# A minibinder interface on the recombinase XerD

The binder covers a surface of XerD, a tyrosine recombinase from Gammaproteobacteria, where several helices and an extended loop present hydrophobic side chains among polar and charged ones. The 66-residue minibinder meets this surface mainly through its first two helices.

Target sequence: MQQQDSALIEQFLDALWIERNLAENTLASYRLDLQALAGWLALNNRSLLQAEALDLQAFLAERVEGGYKATSSARLLSAMRRLFQYLNREKMRADDPTALLASPKLPQRLPKDLSEAQVEALLQAPLRRSTVGAA

Starting binder sequence: PSHRQVYRSMLREFARAYARVMAEGATDADREELANLGVLIPIFLPSFHRKRAAGLVTDADLEAPQ

Modelled complex:
Amino acid sequence: MQQQDSALIEQFLDALWIERNLAENTLASYRLDLQALAGWLALNNRSLLQAEALDLQAFLAERVEGGYKATSSARLLSAMRRLFQYLNREKMRADDPTALLASPKLPQRLPKDLSEAQVEALLQAPLRRSTVGAA
Amino acid sequence: PSHRQVYRSMLREFARAYARVMAEGATDADREELANLGVLIPIFLPSFHRKRAAGLVTDADLEAPQ
């Protein structure tokens, strides 16, 4: 992890702590998640300020393939969204690369419980408004 | 874990998160988790298919939706 990225992460967490009064366990989890992202980016010759949507997708994919729990990766995505929204808000970046990572809209008439097969069918369709592209 | 086991685990976690969102008393955190899982599953599929094309994953490891 580059030293400048370590400083950005701590600056972000300090701002988040002041603004949201979040639990220390939540901030500690975000720190670990963002340090892992920054470390991975550094191995790929990128900083947090240089990260692109494709870098974030690649990191998430490697995380899932490495056997991390889906809920842990979902938390990582939340931390990334908050970080990049902060960097954009503070004008440290002109864009937010997580804005391209959109979930599909769910139809209103779905049953209360979904089977694995139903989830699979639901998520196979190309996203109507996704900027990530078809999967 | 195998790629098939990872994929099925993600489908199960989405189904669990969905049930929480549809239940009474669902929170914004529940909705955020579901939305994020909806992002992760489509991201996984292209990586999995790329490995299959390279011969690193067998067809038995992929349960094609349809």
């Amino acid at each position: 992890m580059q030293q400048q990225d370590s400083a950005l992460i701590e600056q972000f967490l300090d701002a988040l702590w002041i603004e949201r009064n979040l639990a220390e366990n939540t901030l500690a989890s975000y720190r670990l998640d963002l340090q892992a992202l920054a470390g991975w980016l550094a191995l790929n010759n990128r900083s947090l300020l240089q990260a692109e949507a494709l870098d974030l997708q690649a990191f998430l994919a490697e995380r899932v393939e490495g056997g991390y729990k889906a809920t842990s990766s979902a938390r990582l995505l939340s931390a990334m969204r908050r970080l990049f929204q902060y960097l954009n808000r503070e004008k440290m970046r002109a864009d937010d690369p997580t804005a391209l990572l959109a979930s599909p809209k769910l139809p209103q008439r779905l049953p209360k419980d979904l089977s694995e097969a139903q989830v699979e069918a639901l998520l196979q369709a190309p996203l109507r408004r996704s900027t990530v592209g078809a999967a | 874990p195998s790629h098939r086991q990872v994929y099925r685990s993600m489908l199960r976690e989405f189904a669990r998160a969905y049930a929480r969102v549809m239940a009474e008393g669902a929170t914004d955190a529940d909705r955020e988790e579901l939305a994020n899982l909806g992002v992760l599953i489509p991201i996984f599929l292209p990586s999995f298919h790329r490995k299959r094309a390279a011969g690193l994953v067998t067809d038995a490891d992929l349960e094609a939706p349809q």

All structures and changes in binding described here come from computation, not experiment. Mutations are always in the binder, and each mutant is compared with the baseline, the best design up to that point.

## Helix 1 and the target's extended loop

The combination F14→Y, Y18→F and V39→T scores about level with the starting design, which remains the baseline. Binder Y14 keeps the contacts with target V119, L122 and L123. Binder F18 loses the hydrogen bond to the target's P111 backbone and some loop packing, while T39 gains hydrogen bonds to target R81 and S103. These effects may offset one another.

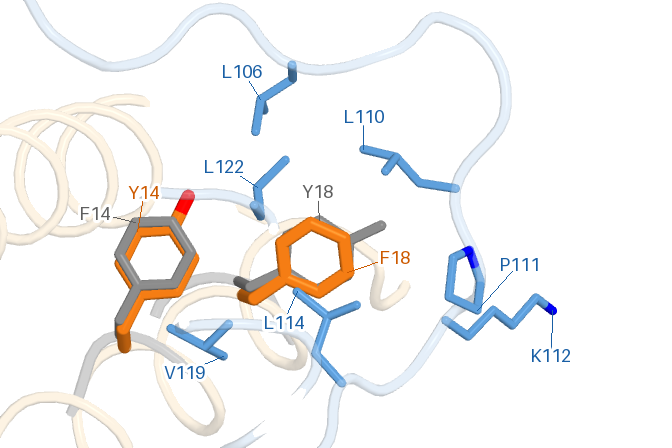
Y18→F and F14→Y near target P111, L114 and V119, with old side chains gray, new ones orange and target residues blue. Each close-up shows one of several predicted models, with close polar atoms joined by dashes; only those that persist from model to model count as bonds in the text.

With L11→Y, A15→Y and F44→R, predicted affinity decreases. In the baseline, L11 lies against target E116, V119 and E120, A15 grazes target L114 and V119, and F44 covers target V64 and E65. The mutant cannot be placed reliably, so crowding by the tyrosines and lost aromatic packing are only possible explanations.

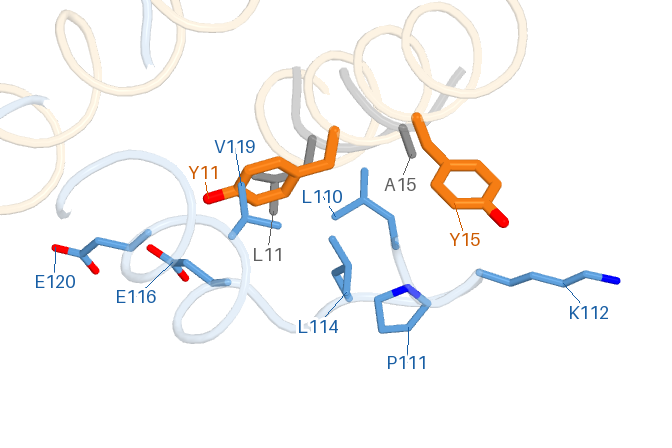
L11→Y and A15→Y near target L114, E116, V119 and E120.

A15→V alone leaves predicted binding essentially unchanged. Valine reaches target S115 and E116, but binder Y18 loses contact with target L106. A little extra bulk seems to fit here without net benefit.

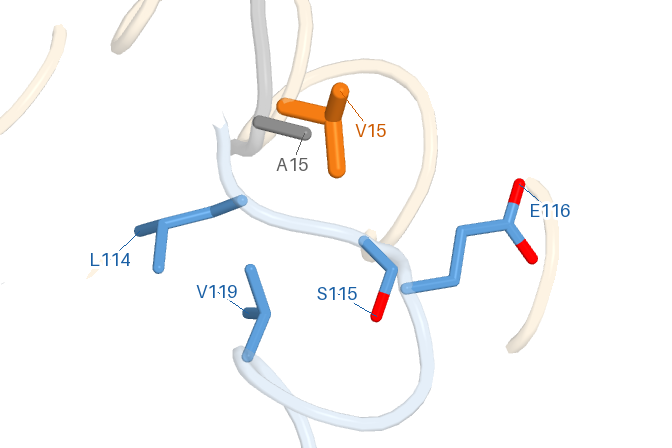
A15→V near target L114, S115, E116 and V119.

The mutant carrying Y18→F, V39→M and P65→V scores below the baseline, and its bound arrangement is uncertain. Binder P65 has no stable target contact, and F18 has already appeared in a neutral combination. Suspicion therefore falls on methionine, which may fit poorly where valine meets target L77 and L101 to S103, although its effect is not isolated.

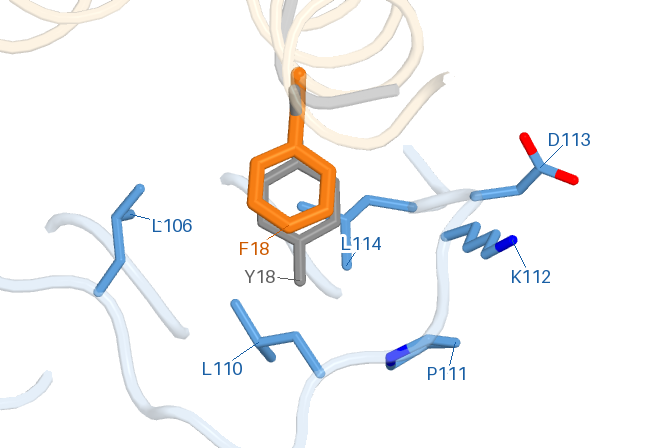
Y18→F near target L110, P111, K112 and L114.

Together, R12→Y, Y18→M and I41→S give a large predicted loss. They remove the charge that pairs with target E116, the hydroxyl available to the target's P111 backbone, and the hydrophobic side chain against target L123. Without a dependable model of the complex, the loss cannot be divided among them.

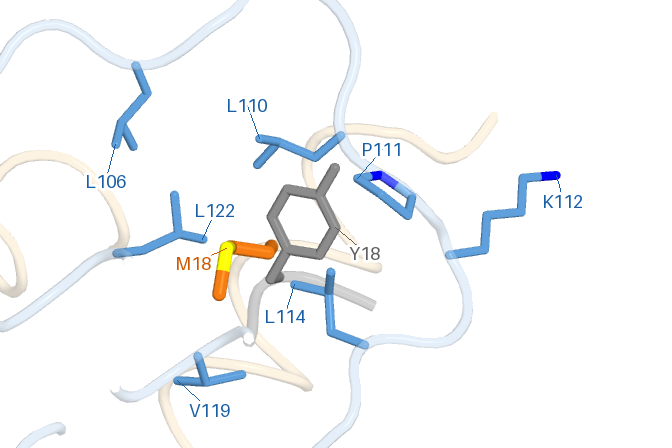
Y18→M near target L106, L110, P111 and L114.

## Hydrophobic contacts on both helices

L40→V makes little difference to predicted affinity. The shorter side chain keeps target S73 but no longer reaches L60 or A74, and some other contacts disappear too. New hydrogen bonds from binder E13 to target A70 and T71 may compensate.

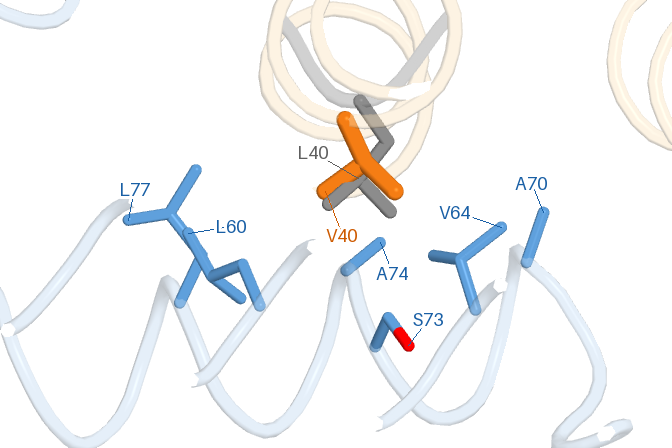
L40→V near target L60, S73 and A74.

Y18→I scores on a par with the baseline, still the starting design. Isoleucine retains target L110 and L114 but gives up tyrosine's other contacts, including the hydrogen bond. Binder F14 and M22 pick up target L106 and L110, respectively, suggesting that neighbours can share the work of covering this loop.

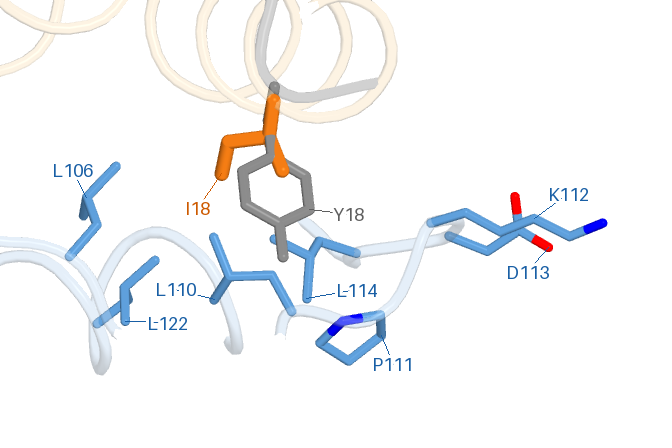
Y18→I near target L106, L110, P111 and L114.

## The binder's N-terminus and helix 2

The H3→Y mutant is predicted to bind more tightly and becomes the baseline. Histidine only brushes target E65, whereas tyrosine rests against it. The larger ring probably covers more of the glutamate's side chain.

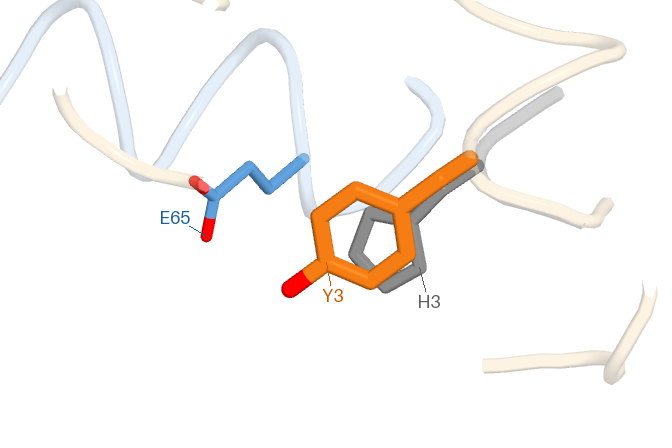
H3→Y beside target E65.

Adding Q5→E, P42→L and P46→A produces a large predicted gain, and all three are carried forward. None of the original residues contacts the target consistently, and of the replacements only L42 does, meeting target P104 and L127. Elsewhere, binder P1 and L40 gain contacts with target G67 and V64, while R8 loses a salt bridge to target E116 and V39 leaves target A102. New hydrophobic packing is a plausible cause, as is a more regular helix 2, since proline lacks the amide hydrogen used in helical hydrogen bonds. No single mutation can be credited.

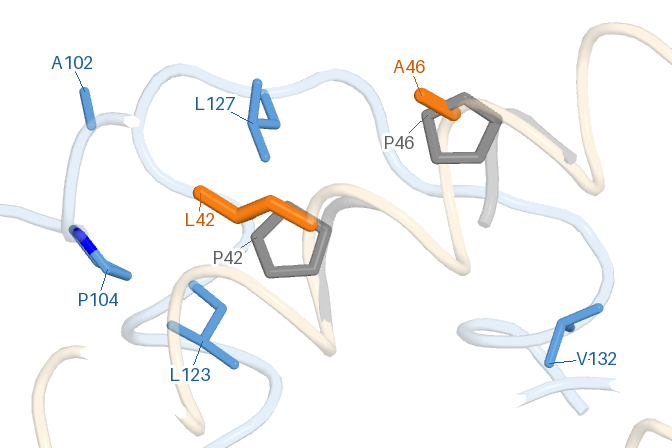
P42→L and P46→A with target A102, P104, L123 and L127.

E33→V has no appreciable effect on predicted binding and is not kept. Glutamate skims target T71 and A74, and valine skims only A74, so this position apparently contributes little with either side chain.

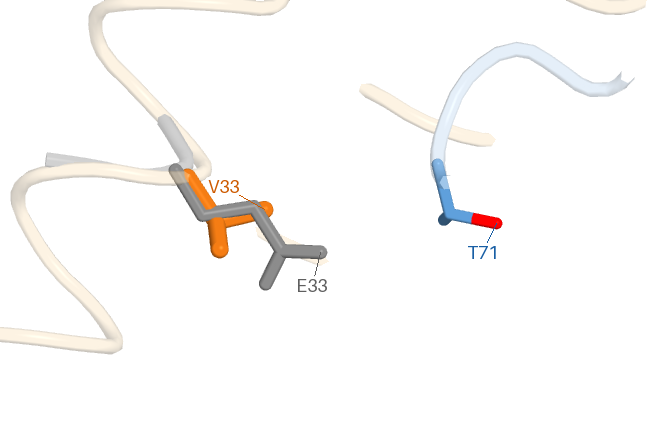
E33→V beside target T71.

With V39→T alone, predicted affinity increases, and the mutation joins the baseline. Valine touches target L77, L101 and S103; threonine keeps L77, packs against A102 and hydrogen-bonds to its backbone. A hydroxyl on a side chain of similar size seems to suit this boundary between a leucine and exposed loop backbone. In the earlier neutral combination, T39 has different hydrogen-bond partners, so its benefit may depend on the surrounding sequence.

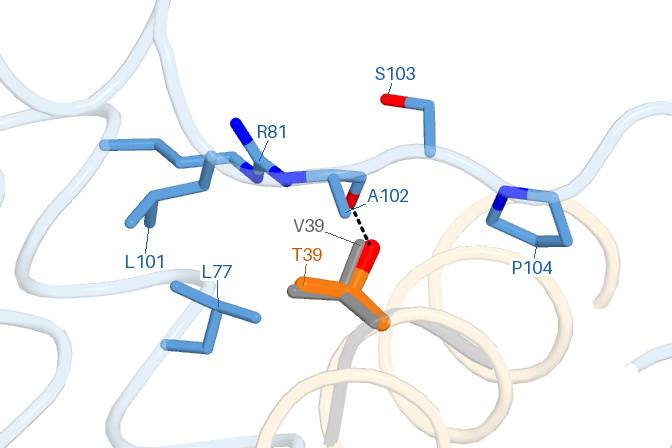
V39→T near target L77, L101, A102 and S103.

The mutant combining E13→Y, A35→F and G38→R is predicted to bind more weakly. Binder Y13 keeps target A70 and T71. At two previously marginal positions, F35 now meets target R81 and S103, and R38 meets target P104, L106 and L123, hydrogen-bonding to the L123 backbone. However, binder P1 leaves target G66 and G67, and Y7 loses its hydrogen bond to target Q124. The added bulk may shift the binder, but the contacts do not clearly explain the loss.

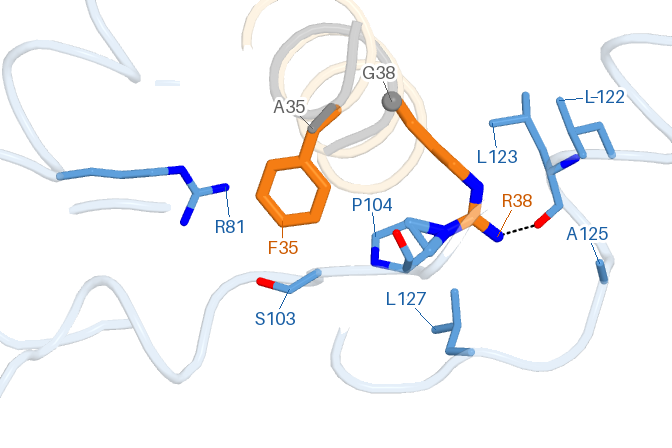
G38→R and A35→F near target R81, S103, P104 and L123.

I41→L scores about the same as the baseline, which stands. Both isomers lie against target L123, suggesting that hydrophobic character matters more here than branching. Binder L40 gains target L77, while Y7 loses its bond to target Q124.

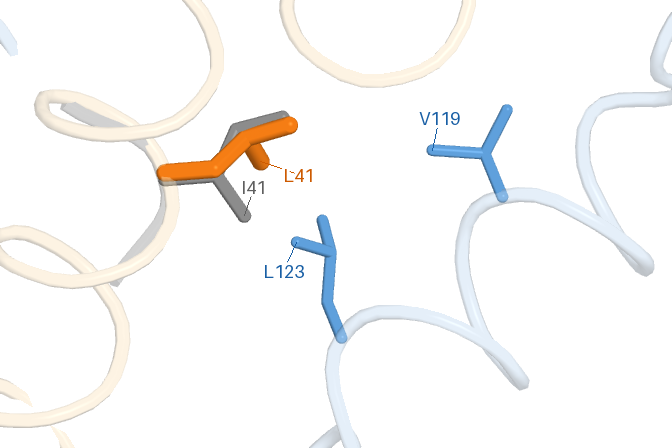
I41→L near target V119 and L123.

## Polar contacts across the interface

N36→W brings a large decrease in predicted affinity. Asparagine hydrogen-bonds to target S78, R81 and the A74 backbone. Tryptophan packs against target A74, L77 and S78 but makes none of those bonds, and binder E32 also loses its hydrogen bond to target S78 and salt bridge to R82. The bulky ring appears to disrupt a polar network that packing cannot replace.

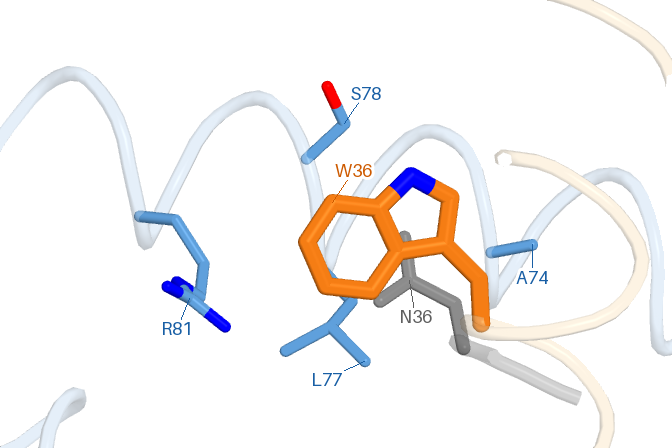
N36→W near target A74, L77, S78 and R81.

After R12→A, predicted binding is much as before. Alanine still touches target E116 but cannot form arginine's salt bridge, which implies that this ion pair adds little.

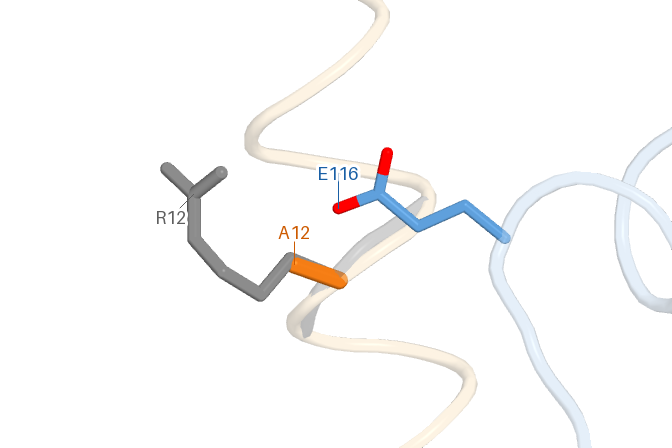
R12→A beside target E116.

Y18→L yields neither a clear predicted gain nor a loss, and tyrosine stays. Like isoleucine, leucine keeps target L110 and L114 without the bond to P111. Binder L34 gains target L106, while L42 loses target P104. Contact with target L110 and L114 may be the main requirement at position 18.

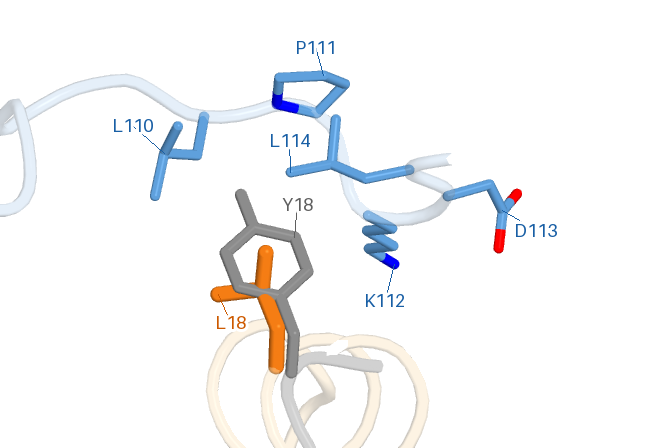
Y18→L near target L110, P111 and L114.

## The interface as a whole

The best design carries H3→Y, Q5→E, V39→T, P42→L and P46→A, and is predicted to bind far more tightly than the start, with a confidently modelled interface.

Final binder sequence: PSYREVYRSMLREFARAYARVMAEGATDADREELANLGTLILIFLASFHRKRAAGLVTDADLEAPQ

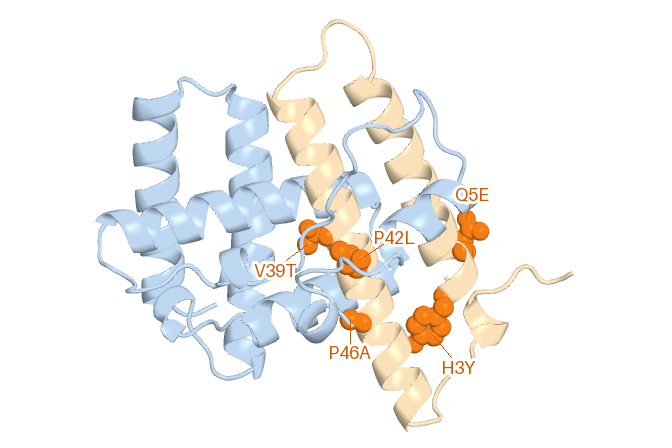
The final complex, with the target pale blue, the binder pale orange and side chains that differ from the start as orange spheres.

On binder helix 2, the predictions favor compact polar residues beside hydrophobic ones. N36 and E32 supply the network around target S78, R81 and R82, and T39 bonds to the target's A102 backbone. Aliphatic side chains suit positions 40 and 41, with some freedom of shape. L42 and A46 are favored over prolines, though only as a set with E5.

On helix 1, the predictions favor tyrosine at position 3, against target E65. L11 and F14 cover the region around target V119, and position 18 accepts aromatic or branched hydrophobic side chains against target L110 and L114. The charges at binder positions 12 and 33 appear dispensable.

The clearest thing to avoid is a bulky ring in place of N36. Combined mutants also argue, less directly, against large replacements at binder positions 11, 15, 35, 38 and 39, and against polar ones at 41 and 44.